# Substitutions in a minibinder for a DUF1292 protein

The target, a DUF1292 domain-containing protein from Paenibacillus or possibly one domain of it: MTEQNSSQELKEVHIQQAQMTRDENGAYLGQVVFGVDGQSSIYEITFHSKKGKEWDYSLHFAGEPRLEEEMLQMDSWIEENDDLFDYLLDAAWSKLPE

The starting binder, 93 residues long: SRERYEFRGRVLELMDEEERRVLDSFLEIFFLMQERSPNFEEMRRRVRRAVLEGEEEENGDLSVVFERVEEGGKPKFTLTITFEGQTYVFRER

Folding the sequences together gives this model.
Amino acid sequence: MTEQNSSQELKEVHIQQAQMTRDENGAYLGQVVFGVDGQSSIYEITFHSKKGKEWDYSLHFAGEPRLEEEMLQMDSWIEENDDLFDYLLDAAWSKLPE
Amino acid sequence: SRERYEFRGRVLELMDEEERRVLDSFLEIFFLMQERSPNFEEMRRRVRRAVLEGEEEENGDLSVVFERVEEGGKPKFTLTITFEGQTYVFRER
Repeated sequence: MTEQNSSQELKEVHIQQAQMTRDENGAYLGQVVFGVDGQSSIYEITFHSKKGKEWDYSLHFAGEPRLEEEMLQMDSWIEENDDLFDYLLDAAWSKLPE
Repeated sequence: SRERYEFRGRVLELMDEEERRVLDSFLEIFFLMQERSPNFEEMRRRVRRAVLEGEEEENGDLSVVFERVEEGGKPKFTLTITFEGQTYVFRER
């Protein structure tokens, strides 16, 4: 797994809130609110996994809604950048209660 | 190849079982995200009506688009919901 230090792009991403919970079936639901240097946009990514191995995610604006094009660019960045995805997921995972 | 389903008609009948299962999974996530919203039941009803019955809303503030793209012989699925000016994008990783 690539460390955070190996990607200078991750230094531009700032975690504002993170959480992870489990539902009654043991599935994981995580949420991370984050900002990016040079953007006024605030994003929320929601992670979902039945067993904690394969993940789906969703993206939306956490603050004021902005242009769809901005969301599509963020989606593309996360889709193409495993280190960014892992950084966000690890932030949520670290908040999982015992 | 690329298939795009915009829910303005009876689109579910055109989708295969894998597409329907993925769509249902994404919608489940969306509803989990929204369940604490004060208007959750109304929102849930509107989304299900658009997807299951293909009815277009009069004011047009809801859009649901499901896409399948083949990359390297593997399907990749995306759901985009635009609702009340907000954009939600769903993907499998």

The site combines a stretch of target strand, Trp55 to Phe61, with a helical surface bearing Met71 and the acidic Asp75, Glu79 and Asp82. The binder's fourth strand pairs with that stretch, while its first helix and the following loop lie near the target's Thr46, His48 and Asp56.

All structures and effects on binding here come from computer prediction, not laboratory measurement. Each step alters the binder and is compared with the best design so far.

## Step 1: Phe26 to Tyr

Tell me plainly, does Phe26 to Tyr help or harm binding?

Prediction: It harms. In the binder's first helix, Phe26 only grazes the target's Asp56, whereas tyrosine, with its added hydroxyl, rests against it. The closer contact does not explain the decline. Phenylalanine stays.

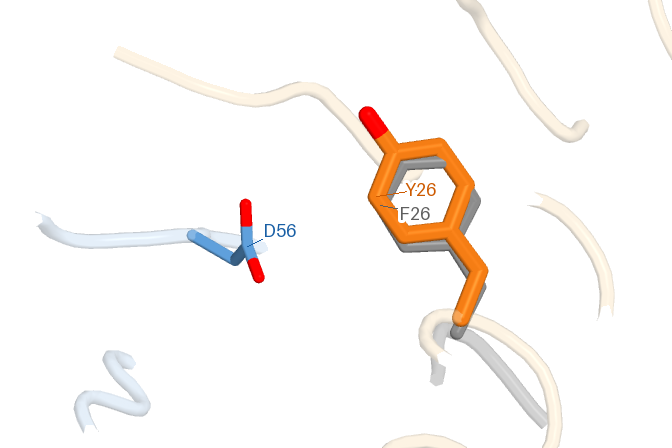
Phe26 to Tyr beside the target's Asp56, with the old side chain gray, the new one orange and target residues blue. These views use one predicted model apiece and draw its polar contacts as dashes; the text counts only contacts that most of the models share.

## Step 2: Lys76 to Arg

Is it true that Lys76 to Arg would leave binding unaffected?

Prediction: Yes, essentially unaffected. From the binder's third strand, either side chain forms a salt bridge with the target's Glu79. Both are long and positively charged, which probably makes them interchangeable here. Lysine is retained.

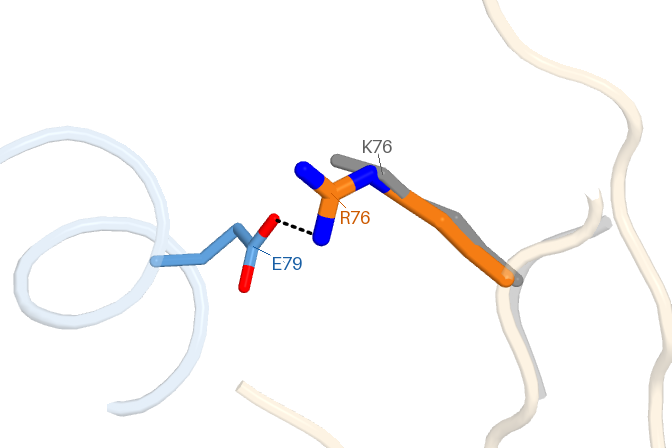
Lys76 to Arg, shown with the target's Glu79.

## Step 3: Arg91 to Pro

Is Arg91 to Pro harmful or helpful to the complex?

Prediction: Very harmful. Arg91, in the binder's fourth strand, hydrogen-bonds backbone to backbone with the target's Tyr57. Its side chain lies against Tyr57, Asp75 and Glu79 and forms a salt bridge with Asp75.

With proline, the model finds no reliable way to place the binder. Proline has neither a charge nor a backbone amide hydrogen, and it fits strands poorly, so it may disrupt strand pairing as well as charge pairing. The substitution is dropped.

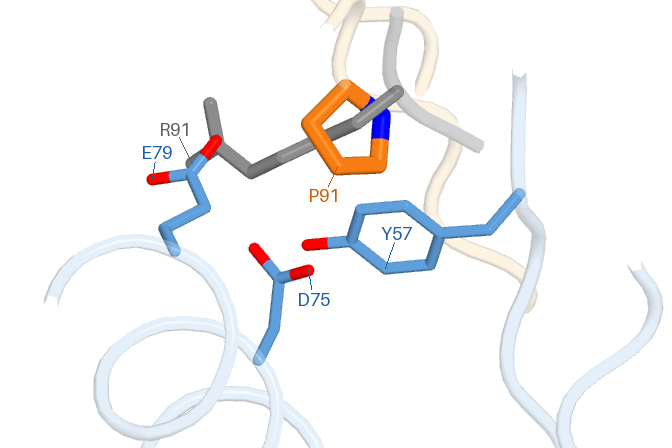
Arg91 to Pro, with the target's Tyr57, Asp75 and Glu79.

## Step 4: Gln86 to Met

Does Gln86 to Met improve binding, or is it a liability?

Prediction: It improves binding. Gln86, early in the binder's fourth strand, touches the target's His60, Phe61 and Pro65 and hydrogen-bonds to the backbone of Phe61. The nonpolar methionine keeps only the contact with Pro65.

Meanwhile, the binder's Glu28 gains contact with the target's His48, and its Ile29 with the target's Thr46 and Tyr57. The benefit may therefore come from a shift that seats the first helix better. This becomes the best design so far.

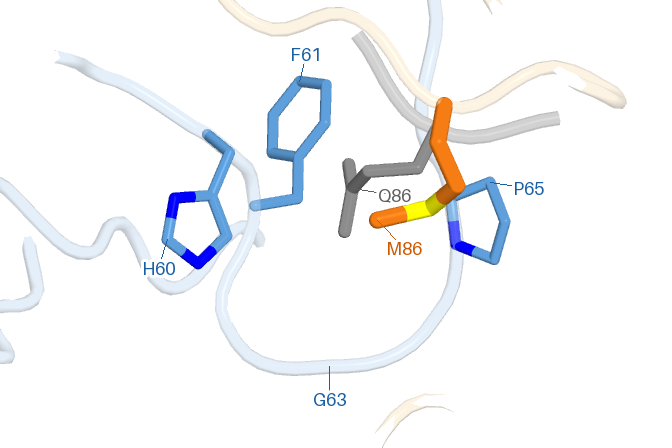
Gln86 to Met near the target's His60, Phe61, Gly63 and Pro65.

## Step 5: Gly85 to Ala

Should I expect Gly85 to Ala to boost binding?

Prediction: No, expect little change. In a binder loop, Gly85 skims the target's Pro65 and Arg66, and alanine skims only Pro65. An extra methyl group seems to have little to press against. Glycine remains.

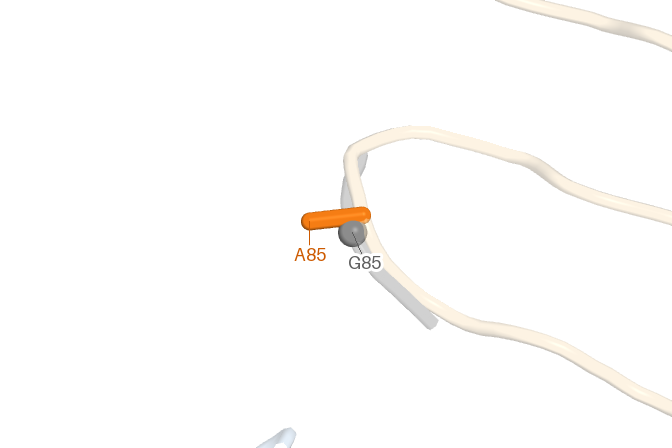
Gly85 to Ala, with no target residue close enough to be drawn.

## Step 6: Arg93 to Ala

Is complex formation favoured or disfavoured by Arg93 to Ala?

Prediction: Disfavoured. Arg93, the binder's last residue, forms a salt bridge with the target's Asp82, hydrogen-bonds to the backbone of Ile78 and Glu79, and lies against Asp82 and Phe85. Alanine preserves the backbone pairing with the target's Trp55 and touches Trp55, Tyr57 and Phe85, but cannot make those polar side-chain contacts.

Their loss is the likely cost, even though the binder's Glu35 no longer sits near the like-charged Glu44 of the target. Arginine stays.

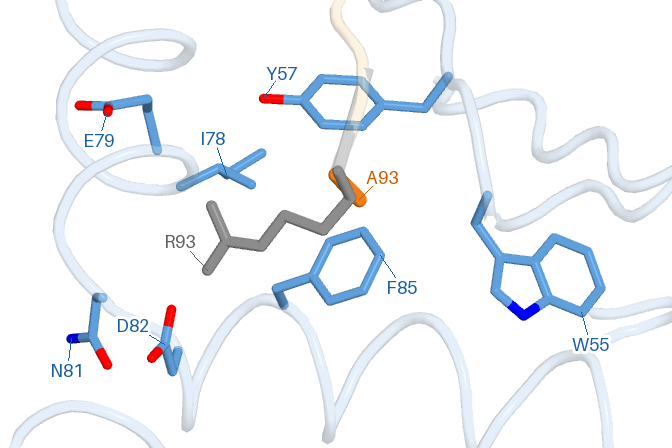
Arg93 to Ala among the target's Trp55, Tyr57, Ile78, Glu79, Asn81, Asp82 and Phe85.

## Step 7: Met33 to Leu and Val89 to Asp

Put plainly, do Met33 to Leu and Val89 to Asp together help or harm binding?

Prediction: They harm it severely. Beforehand, Met33 in a binder loop touches the target's Thr46. Val89, in the binder's fourth strand, pairs through its backbone with the target's Leu59 and rests against Asp75. Afterwards, no dependable bound structure emerges.

Aspartate suits strands less well than valine and would put a negative charge beside Asp75. That makes it the likelier cause, but the two substitutions are not tested separately. Neither is kept.

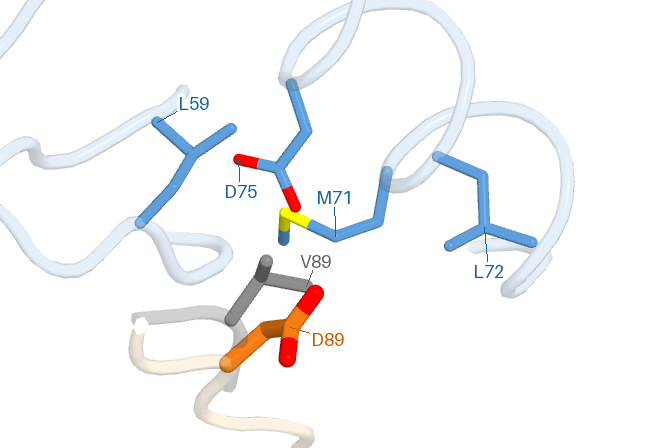
Val89 to Asp, with the target's Leu59, Met71, Leu72 and Asp75.

## Step 8: Glu92 to Arg

Is it true that Glu92 to Arg would make no difference to binding?

Prediction: No, binding would rise. Glu92, in the binder's fourth strand, holds a negative charge close to the target's negative Asp56. Arginine lies against that aspartate and forms a salt bridge with it. Turning repulsion into attraction probably accounts for the gain, and this is now the best design so far.

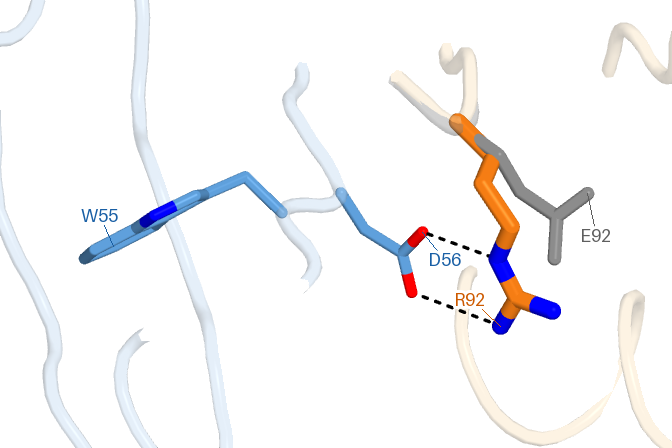
Glu92 to Arg beside the target's Trp55 and Asp56.

## Step 9: Lys76 to Arg

With Met86 and Arg92 now in the binder, is Lys76 to Arg harmful or helpful to the complex?

Prediction: Neither; it is roughly neutral. As before, lysine and arginine each bridge to the target's Glu79, so the larger charged group appears to add nothing. Lysine stays.

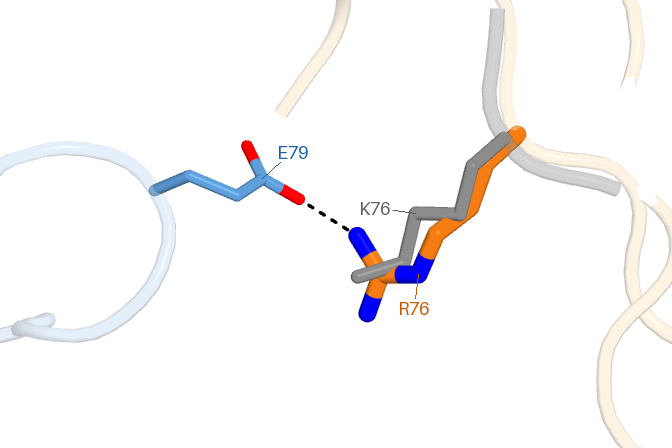
Lys76 to Arg next to the target's Glu79.

## Step 10: Glu35 to Pro

Does Glu35 to Pro improve binding, or is it a liability?

Prediction: Neither; it is about neutral. Glu35, in a binder loop, has no lasting contact with the target in this comparison. Proline settles against the target's His60, and the binder's Met33 picks up the target's Ser58, without a clear benefit. This loop apparently tolerates a rigid ring better than strand position 91 does. The substitution is not adopted.

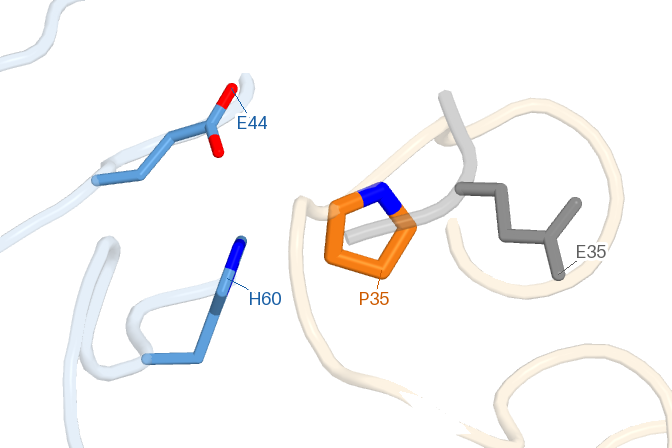
Glu35 to Pro near the target's Glu44 and His60, with the old binder laid onto the new pose.

## Step 11: Arg91 to Phe

Should I expect Arg91 to Phe to boost binding?

Prediction: No, expect a decline. Phenylalanine preserves the backbone bond to the target's Tyr57 and still lies against Tyr57 and Asp75, but loses the salt bridges arginine now makes with Asp75 and Glu79. Elsewhere, the binder's Lys76 moves against the target's Glu79, and its Thr87 loses touch with the target's Met71.

Taken with the larger drop for proline, this suggests that both the positive charge and the backbone pairing matter at position 91. Arginine is retained.

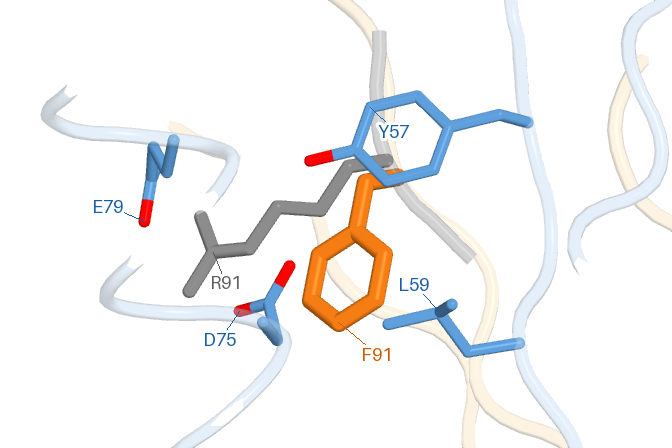
Arg91 to Phe, with the target's Tyr57, Leu59, Asp75 and Glu79.

## Step 12: Arg36 to Gln

Is complex formation favoured or disfavoured by Arg36 to Gln?

Prediction: Neither; formation is largely unaffected. At this binder loop position, neither residue engages the target consistently, which is probably why the charge can go at little cost. The design keeps arginine.

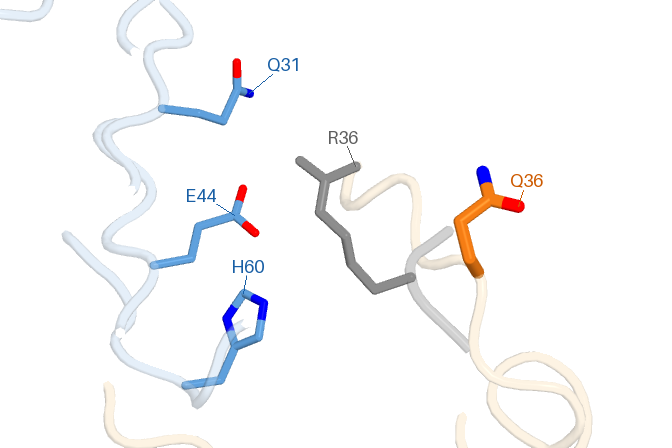
Arg36 to Gln, shown with the target's Gln31, Glu44 and His60.

## Step 13: Glu28 to Gln

Tell me plainly, does Glu28 to Gln help or harm binding?

Prediction: Neither, really. Glu28, in the binder's first helix, rests on the target's His48, while the uncharged glutamine only brushes it. The binder's Arg92 gains packing and a salt bridge with the target's Glu54, but no net advantage follows. Glutamate stays.

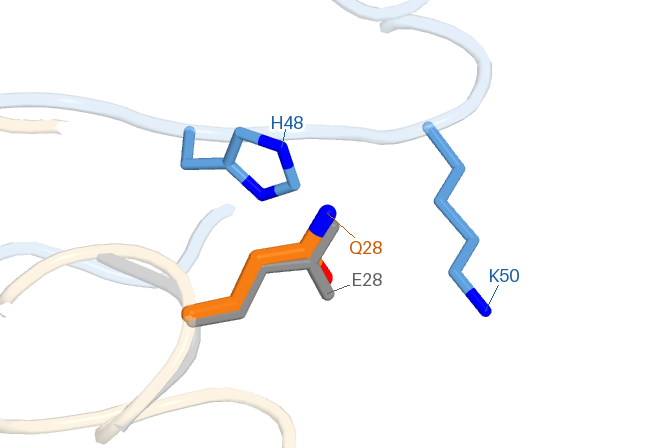
Glu28 to Gln near the target's His48 and Lys50.

## Step 14: Glu28 to Asp

Is it true that Glu28 to Asp would leave binding unaffected?

Prediction: Yes, essentially. Aspartate keeps the charge but is shorter, losing the contact with the target's His48 and finding no stable replacement. Since both variants perform about as well as glutamate, that contact seems to contribute little. Glutamate is again kept.

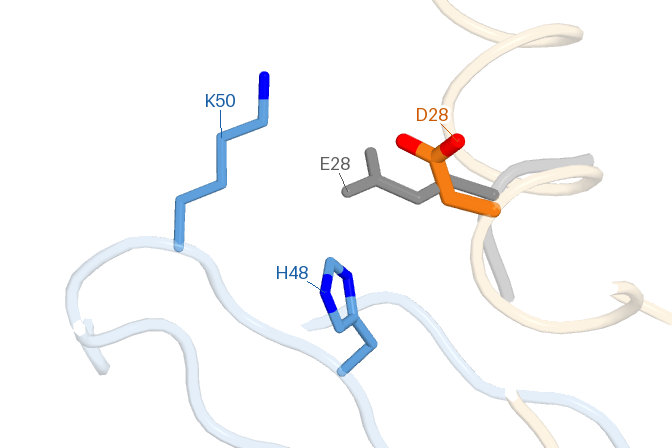
Glu28 to Asp near the target's His48 and Lys50.

## Step 15: Leu32 to Lys

Is Leu32 to Lys harmful or helpful to the complex?

Prediction: Neither; it is roughly neutral. Leu32, in the binder's first helix, lightly touches the target's Leu29 and His48. Lysine instead forms a salt bridge with the target's Asp23. A charge pair at the edge of the site may gain little when water competes for both partners. Leucine remains.

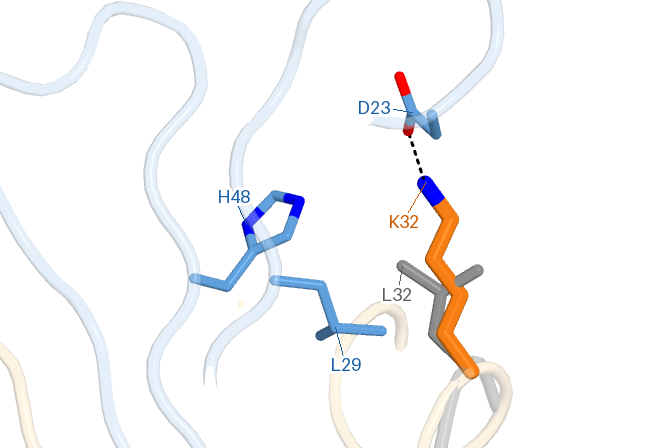
Leu32 to Lys, with the target's Asp23, Leu29 and His48.

## Step 16: Ile29 to Leu and Thr87 to Ile

Do Ile29 to Leu and Thr87 to Ile together improve binding, or are they a liability?

Prediction: They improve binding. At position 29 in the binder's first helix, leucine keeps isoleucine's contacts with the target's His48, Asp56 and Tyr57, and trades Thr46 for Ser58. In the fourth strand, Thr87 touches only the target's Met71, while the larger, nonpolar isoleucine also reaches Phe61 and Glu68.

The binder's Ser25 now hydrogen-bonds to the target's Asp56, and its Leu32 and Met33 settle against the target's His48 and Ser58, respectively. Its Arg92 and Arg93 lose packing against the target's Asp56 and Asp82 but keep their salt bridges.

Leucine suits helices and isoleucine suits strands, so a better fit at either place is plausible, though neither can be credited alone. Both enter the best design so far.

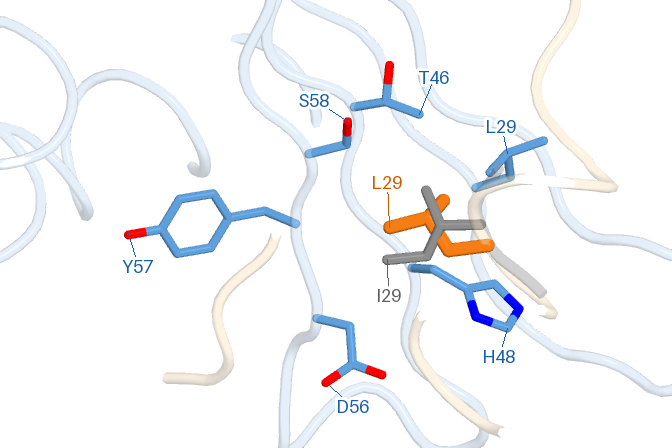
Ile29 to Leu among the target's Leu29, Thr46, His48, Asp56, Tyr57 and Ser58.

## Step 17: Ser37 to Phe and Lys76 to Arg

Should I expect Ser37 to Phe with Lys76 to Arg to boost binding?

Prediction: No, expect little change. Neither serine nor the bulky phenylalanine at binder loop position 37 holds a contact with the target, and Arg76 reproduces lysine's salt bridge to the target's Glu79. The binder's Met86 regains contact with the target's Pro65, with no evident benefit. Neither substitution is carried forward.

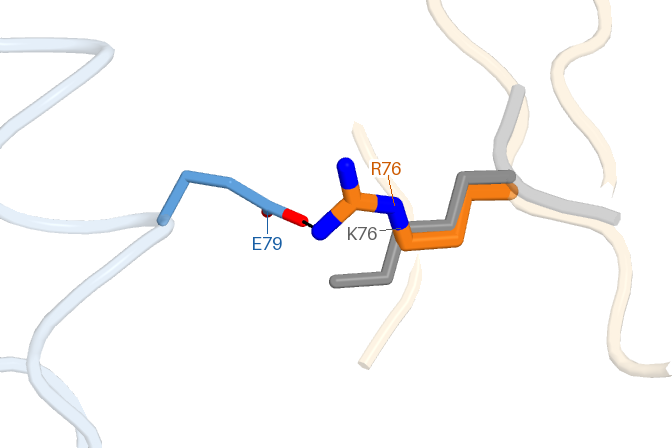
Lys76 to Arg beside the target's Glu79.

## The overall best design

The design from step 16 is the best overall, carrying Ile29 to Leu, Gln86 to Met, Thr87 to Ile and Glu92 to Arg. It is predicted to bind far better than the starting design, and its interface is modelled with confidence.

Its sequence: SRERYEFRGRVLELMDEEERRVLDSFLELFFLMQERSPNFEEMRRRVRRAVLEGEEEENGDLSVVFERVEEGGKPKFTLTITFEGMIYVFRRR

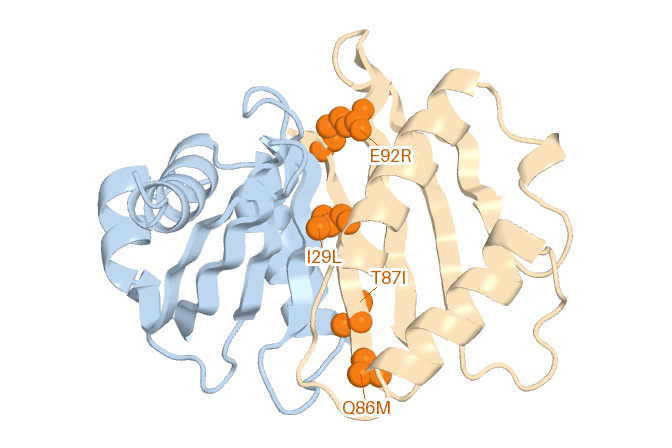
The whole final complex, with the target pale blue, the binder pale orange and the side chains that differ from the start as orange spheres.

## What does this target want from a binder?

The predictions favour an unbroken edge strand, with binder positions 89, 91 and 93 pairing with the backbone of the target's Leu59, Tyr57 and Trp55. They also favour long, positive side chains at the end of that strand: Arg91 for the target's Asp75 and Glu79, Arg92 for Glu54 and Asp56, and Arg93 for Asp82. At binder position 76, lysine and arginine serve about equally.

Nonpolar residues are favoured earlier in the strand and on the facing helix. These include the binder's Met86, whose benefit may be indirect, and, as a pair, its Ile87 against the target's Phe61 and Met71 and its Leu29 against the target's His48 and Asp56 to Ser58. The substitutions tried at binder positions 28, 32, 35, 36, 37 and 85 make little predicted difference.

The predictions argue against proline in the pairing strand, removing the charge at 91 or 93, and tyrosine at 26. They also disfavour acidic side chains facing the target's acidic ones, clearly at binder position 92 and probably at 89.